# Shaping a minibinder against a Nevevirus holin

A tyrosine, with its broad ring and hydrogen-bonding tip, sits among leucines and charged residues on a helical stretch of Nevevirus holin. This protein, possibly just one domain of it, is the target for an 83-residue minibinder.

Target: MDWNEFFKNVSPAAVALFGYLAAKMALASKRATTDNEISKTSFQKILQQLDSMETEVKELREISYKYKDLQDDYISLKEENNDLRAQIDELETKVRKLESKEA

Starting binder: SKEEEERRQREIDELFAEFKENDKKADALFKKLRELMAIAKAQGEDADDDLLDEIASTKGQLQALLQMMRQSIFQLDVLIAQL

Backbone model:
């Protein structure tokens, strides 16, 4: 599994795209709505959408940190397992040398 | 003494066997942990609490096995140093 590709899929580029689109929508709404009461309701809906998008981005970022922590834990445990395997191989070699001397 | 040497050799053999059995169990748990983590990644924001609990449990079991393996090495170091 490629955890690095997972973190790239929840990426700064997606955040930037949402920010750009939100800014463009807010600007268009402002120009269209300077003299219209219907425009107030539409602008509030756009602001609610921006807040919802910001919340979603924050949640995605938190999930990315969580998966990175799980990956780090797995790597640490695997490194410890490899070290223990290296130590047992050394002990096995030492015993075989002692057995060879007795034979 | 001859009896002491034979007892020590049997204990050494048992510790190697214990380590290898626990290492085999550890391999199975590493595989399980990888599989659970892949499922959690696919679930993303909606990752199930039961799944996360199973990941934590599997990690804990793996830590316990590695500790047992470390203890086997410590005992082997002591016994082999007496040869």
């Amino acid at each position: 599994m490629d955890w690095n590709e997972f973190f790239k899929n929840v990426s700064p580029a997606a955040v930037a795209l949402f920010g750009y689109l939100a800014a463009k929508m807010a600007l268009a709404s402002k120009r269209a709505t300077t003299d219209n009461e219907i425009s107030k309701t539409s602008f509030q809906k756009i602001l609610q959408q921006l807040d919802s998008m910001e919340t979603e981005v924050k949640e995605l970022r938190e999930i990315s940190y969580k998966y990175k922590d799980l990956q780090d834990d797995y790597i640490s445990l695997k490194e410890e397992n490899n070290d223990l395997r290296a130590q047992i191989d050394e002990l096995e070699t030492k015993v075989r040398k002692l057995e060879s001397k007795e034979a | 003494s001859k009896e002491e040497e034979e007892r020590r050799q049997r204990e050494i053999d048992e510790l190697f066997a214990e380590f290898k059995e626990n290492d085999k169990k550890a391999d199975a748990l590493f595989k399980k942990l990888r599989e659970l983590m892949a499922i959690a990644k696919a679930q993303g924001e909606d990752a199930d609490d039961d799944l996360l609990d199973e990941i934590a449990s599997t990690k804990g079991q793996l830590q316990a096995l590695l500790q047992m393996m470390r203890q086997s090495i410590f005992q082997l170091d002591v016994l082999i140093a007496q040869l």

All structures and binding outcomes here are computed, not measured. Each step changes the parent sequence, meaning the best binder so far.

## Step 1: F16->Y + F30->Y

Both phenylalanines lie in binder helix 1, with contacts unknown because the starting binder has no reliable placement. How should this variant rank against the parent sequence?

Prediction: Below it. The variant also lacks a reliable placement, so contacts cannot explain the drop.

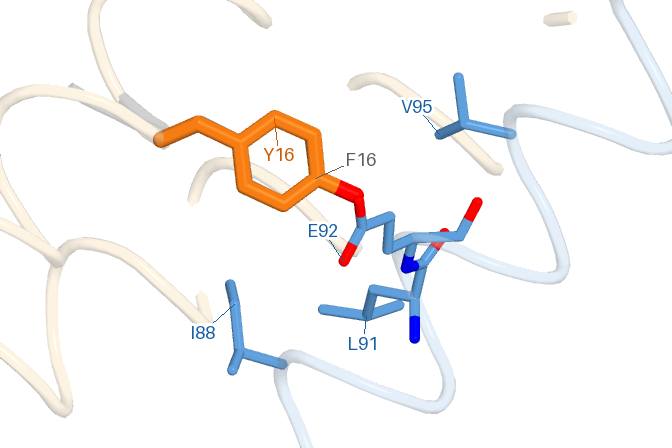
F16->Y near target I88, L91, E92 and V95, with the old binder overlaid on the new pose (old side chain gray, new orange, target blue). In every panel, a dashed line is a polar contact in that particular model; only those that persist from model to model count as bonds in the text.

## Step 2: Q63->K

Binder Q63, in helix 2, has no established partner. True or false: lysine here would boost affinity.

Prediction: True, by a large margin. The binder now docks convincingly, with K63 against target L77. Lysine's long hydrocarbon stem may suit that leucine, though this hardly explains so large a gain. This variant becomes the parent sequence.

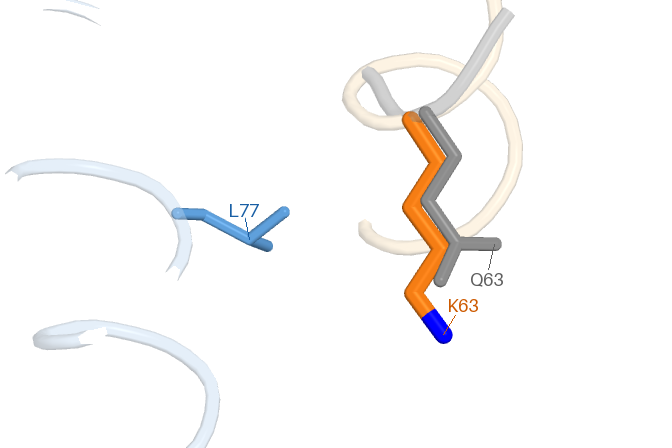
Q63->K beside target L77.

## Step 3: E45->V + L83->N

Binder loop residue E45 touches target I63 and sits near the like-charged E59. The binder's terminal L83 meets target L98. Tighter, looser or the same binding?

Prediction: The same. V45 sheds the charge and contacts target L60 and I63, while N83 has no lasting partner. A hydrophobic gain and loss may cancel. Neither change is kept.

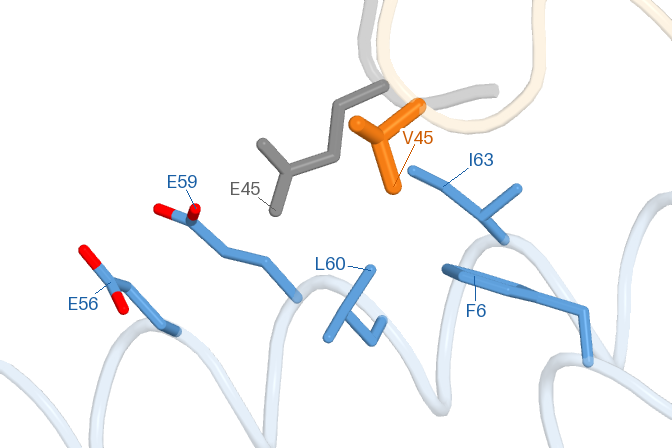
E45->V near target E59, L60 and I63.

## Step 4: K59->R

K59, in binder helix 2, lies against target D73 and forms a salt bridge with it. Is the arginine variant a stronger or weaker binder?

Prediction: Much weaker. Although the charge is preserved, the binder no longer docks reliably. Arginine's broader tip may fit less readily, but no contacts are available to confirm this.

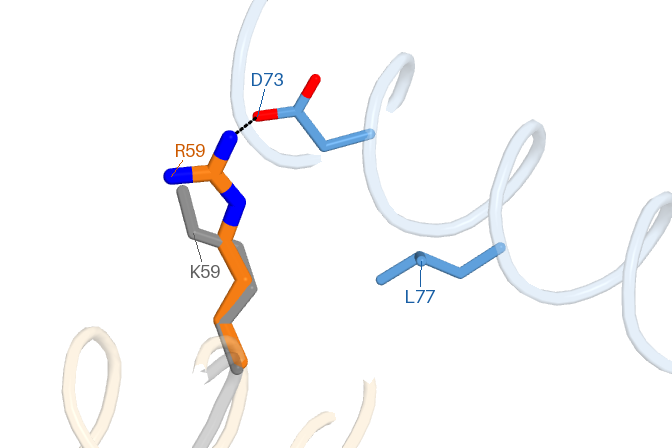
K59->R near target D73 and L77.

## Step 5: M37->I

M37, in binder helix 1, nestles against target L70, Q71 and Y74. Could isoleucine improve binding?

Prediction: No, it likely reduces binding sharply. The docking becomes uncertain. A shorter, branched side chain probably cannot follow this surface as flexible methionine does.

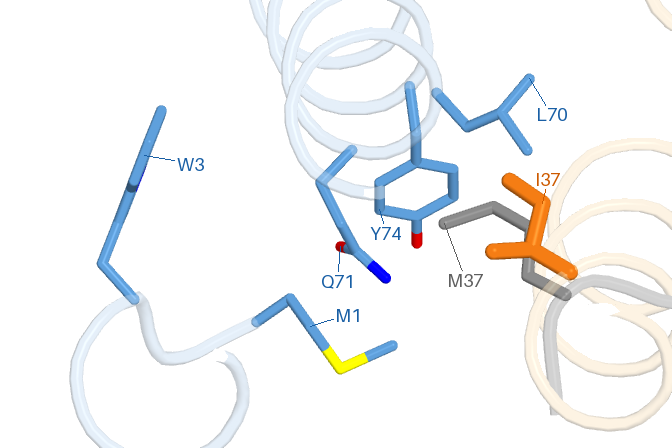
M37->I near target L70, Q71 and Y74.

## Step 6: I55->T + K59->R

In binder helix 2, I55 touches target L70 and K59 pairs with target D73. Where should this variant rank?

Prediction: Below the parent sequence. Both new residues touch target L70, and R59 keeps the salt bridge. Arginine can therefore fit, and step 4 reflects no absolute exclusion. Polar threonine may cover leucine less well, but the two effects cannot be separated.

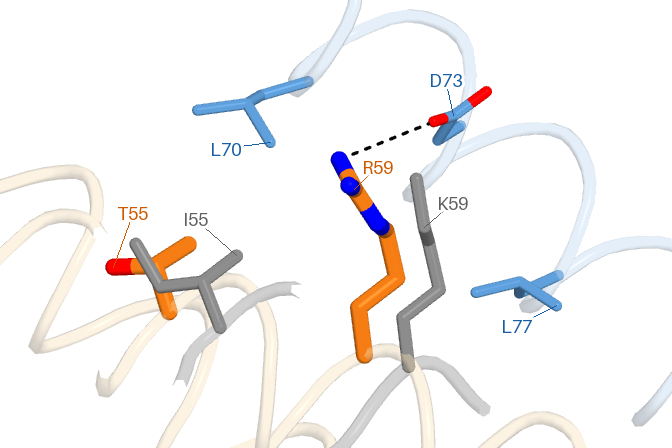
I55->T + K59->R beside target L70, D73 and L77.

## Step 7: K41->A + L66->M

K41, in binder helix 1, grazes target W3 and Y67. L66, in helix 2, rests among target L77, E80, N81 and L84. True or false: these changes would raise affinity.

Prediction: False; affinity falls. A41 contacts target F6 and Y67, M66 keeps leucine's partners, and binder M69 reaches target L84. However, binder D23 loses its hydrogen bond to target N81, a possible cost of shifted packing.

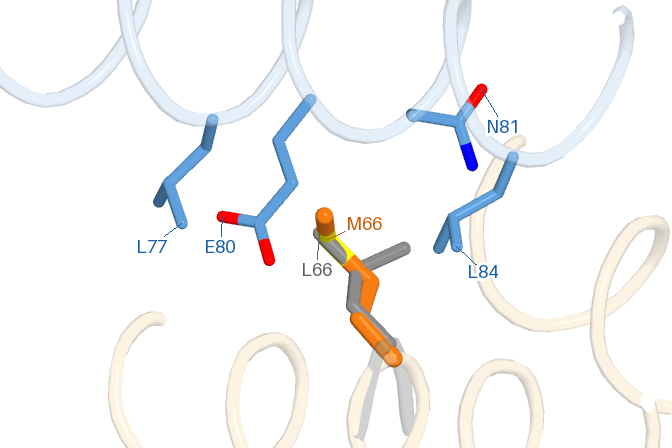
L66->M among target L77, E80, N81 and L84.

## Step 8: F19->L + I73->V

F19, in binder helix 1, covers target L84 and I88. I73, in helix 2, meets target L84, Q87 and L91. What is the verdict on binding?

Prediction: About the same. L19 touches target I88, and V73 touches Q87 and I88. Binder F16 leaves target I88 and binder D23 loses contacts with target N81 and R85, while binder D77 gains target L91. These losses leave the level result unexplained. The parent sequence stays.

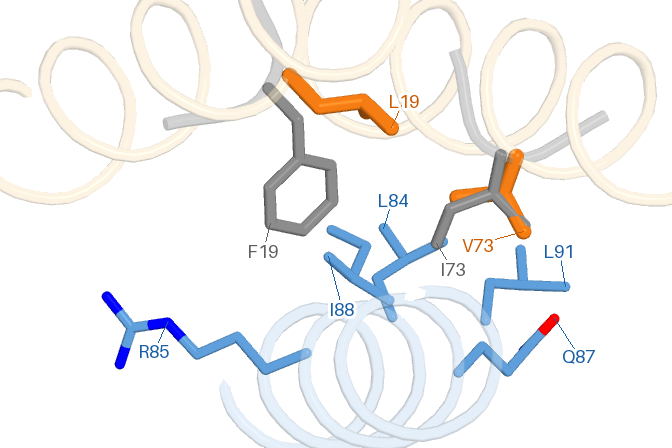
F19->L + I73->V near target L84, Q87, I88 and L91.

## Step 9: F19->M

Binder F19 again starts against target L84 and I88. Does methionine make a stronger or weaker binder?

Prediction: Weaker. M19 retains only target I88. Binder M69 picks up target L84, and binder I73 trades target Q87 for I88. Lost ring coverage may contribute, although step 8 tolerates a similar loss.

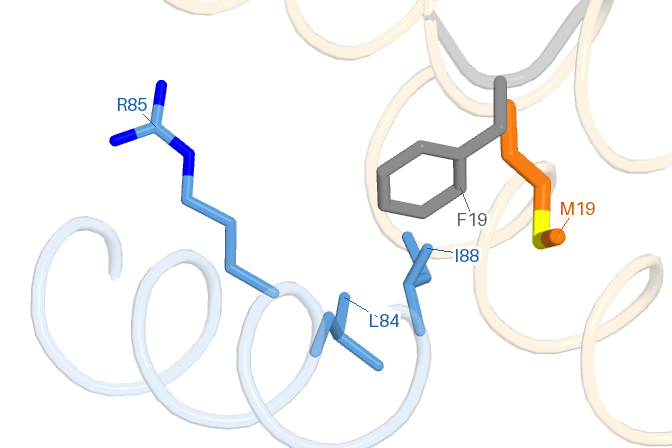
F19->M near target L84, R85 and I88.

## Step 10: A38->Y

A38, in binder helix 1, has no persistent target partner. Could tyrosine boost affinity?

Prediction: No, binding likely stays level. Y38 finds no partner either, and binder I73 slips off target L91. Bulk seems to add little without a surface to meet, and the change is dropped.

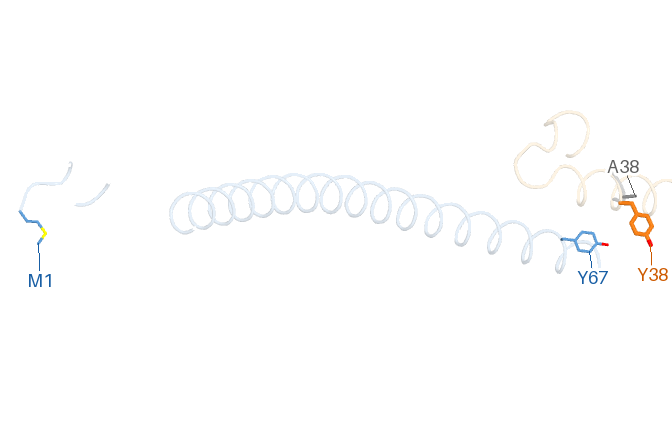
A38->Y with target M1 and Y67.

## Step 11: G44->L + D77->E

Binder loop residue G44 brushes target I63, and D77 in helix 2 brushes target L91. How should this variant rank?

Prediction: Below the parent sequence. L44 still only skims target I63, while E77 settles against L91. Binder K63 loses target L77, and binder I73 trades target L84 for I88. Replacing flexible glycine may strain the loop, though neither change is tested alone.

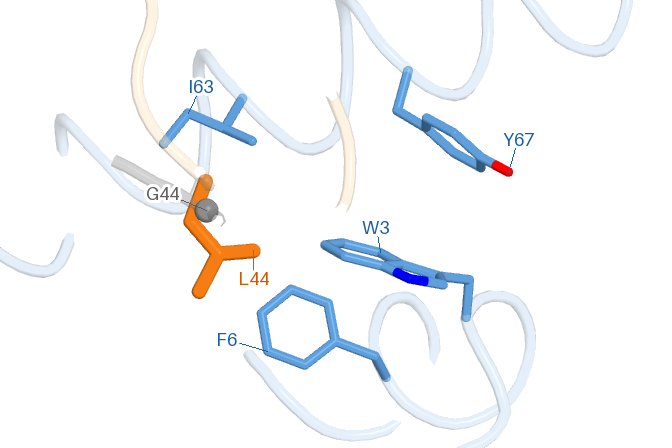
G44->L near target W3, F6, I63 and Y67.

## Step 12: E45->P + D48->S

In the binder loop, E45 touches target I63 near the acidic E59, while D48 has no regular partner. True or false: this pair would increase affinity.

Prediction: True. P45 keeps target I63 without the charge repulsion, and S48 remains unengaged. Step 3 also removes that repulsion without a net gain, so loop stiffening or losing D48's charge may matter too. Both changes enter the parent sequence.

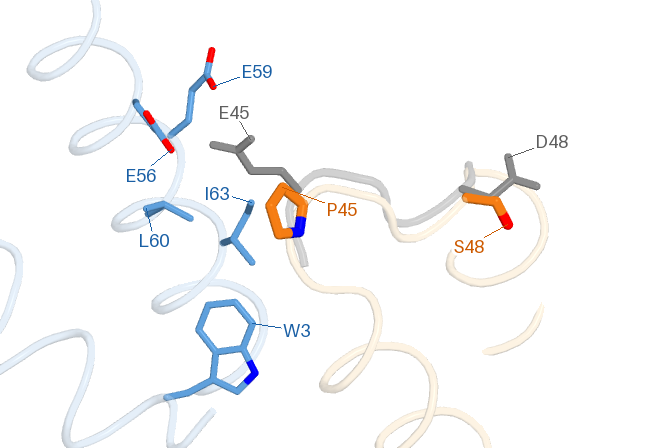
E45->P + D48->S near target E59, L60 and I63.

## Step 13: F19->I + F30->I

In binder helix 1, F19 covers target L84 and I88, while F30 spans target Y74, L77, K78 and N81. Tighter, looser or unchanged?

Prediction: Far looser. No dependable docking remains. Isoleucines probably cannot replace the broad surfaces of both rings, although the cost of each is unknown.

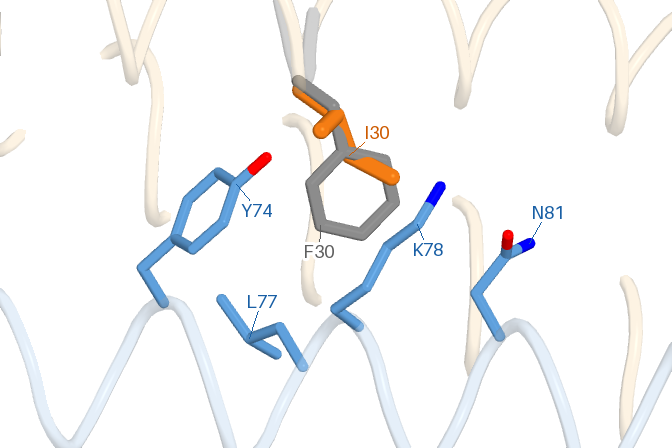
F30->I near target Y74, L77, K78 and N81, with the variant overlaid on the earlier pose.

## Step 14: Q9->Y + A40->F

In binder helix 1, Q9 just reaches target E99 and A40 makes no sustained contact. Is this variant stronger or weaker?

Prediction: Stronger. Y9 lies against target V95, E99 and E102, and F40 against target I63, K66, Y67 and L70. Binder I12 also gains target V95, although binder D13 approaches the like-charged target E99. The rings probably help by burying more surface at both ends of the interface. Both join the parent sequence.

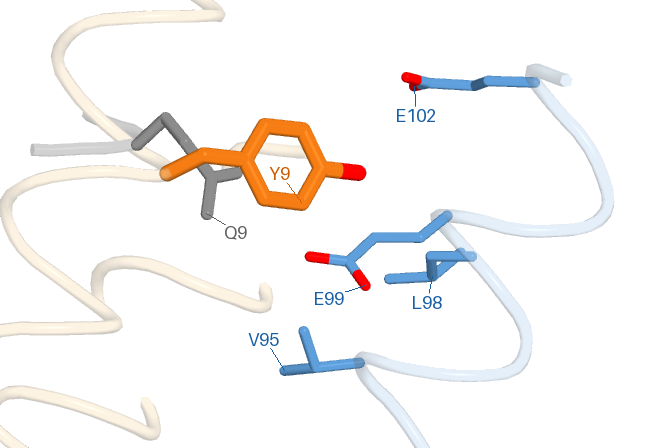
Q9->Y beside target V95, L98, E99 and E102.

## Step 15: F19->I + D23->E

Binder F19 touches target L84 and I88. One helical turn away, D23 hydrogen-bonds to target N81 and forms a salt bridge with R85. Could these changes improve binding?

Prediction: No, it likely stays level. I19 keeps target I88. E23 touches target R85 and makes a backbone hydrogen bond with it, losing aspartate's polar links. Binder M69 and I73 gain target L84 and I88 respectively, perhaps compensating, while binder L83 loses target L98. Tolerance of I19 here points toward F30->I as the larger problem in step 13. The parent sequence stays.

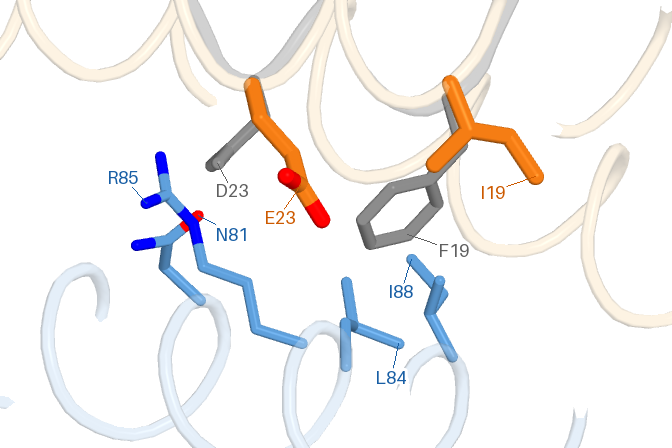
F19->I + D23->E near target N81, L84, R85 and I88.

## Step 16: F16->Q + M37->F

In binder helix 1, F16 contacts target I88, L91, E92 and V95, and M37 contacts target L70, Q71 and Y74. Where should this variant rank?

Prediction: Below the parent sequence. Q16 only grazes target E92 and V95, and F37 misses Q71. Binder Y9 loses target V95, binder I73 trades target L84 for I88, and binder D77 gains target L91. Uncovering the hydrophobic patch beneath F16 is a plausible cause, but either change could contribute.

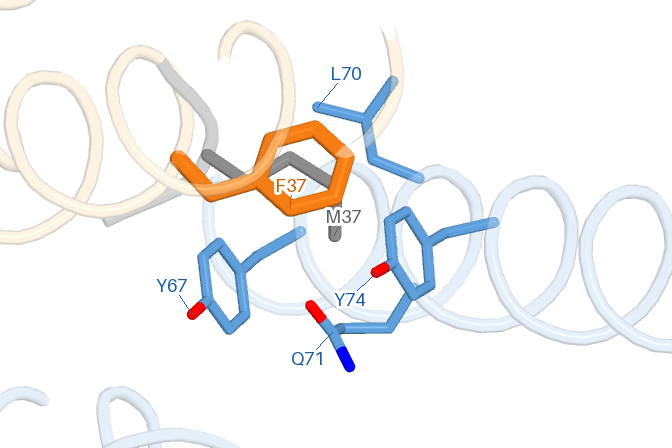
M37->F near target L70, Q71 and Y74, with the old binder overlaid on the new pose.

## What this target favors

The best design, from step 14, carries Q9->Y + A40->F + E45->P + D48->S + Q63->K and is predicted to bind far better than the start.

Final binder: SKEEEERRYREIDELFAEFKENDKKADALFKKLRELMAIFKAQGPDASDDLLDEIASTKGQLKALLQMMRQSIFQLDVLIAQL

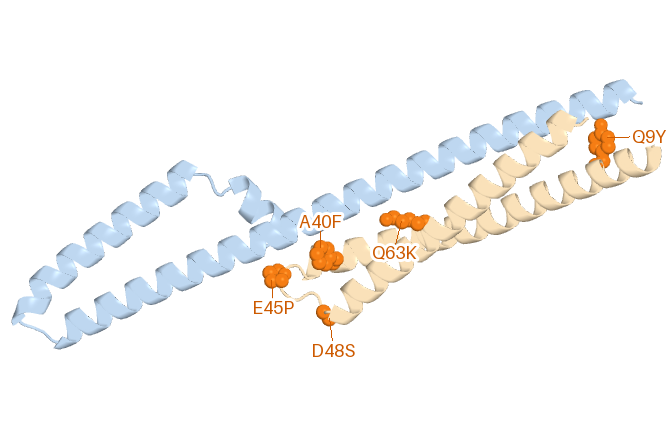
The final complex, with the target pale blue, the binder pale orange and side chains that differ from the start as orange spheres.

The predictions favor extended hydrophobic coverage along the target helix. Binder F30 and M37 flank target Y74, with an aromatic ring at one position and a flexible, unbranched chain at the other. Binder F16, F19 and L66 cover the stripe from target L77 to V95, while the rings of binder Y9 and F40 extend its ends. Position 19 tolerates leucine or isoleucine in some combinations.

Among polar residues, the predictions favor lysine at binder 63 beside target L77 and at binder 59 opposite target D73. In the final model, binder D23 and D27 pair with target R85, binder K20 with target E92, and binder R70 with target E80. The loop is favored with P45 and S48 together.

The predictions argue against isoleucine at binder 37, arginine at 59 and methionine at 19, and more tentatively against losing the rings at 16 and 30 or the glycine at 44. Extra bulk without a target partner brings no predicted gain.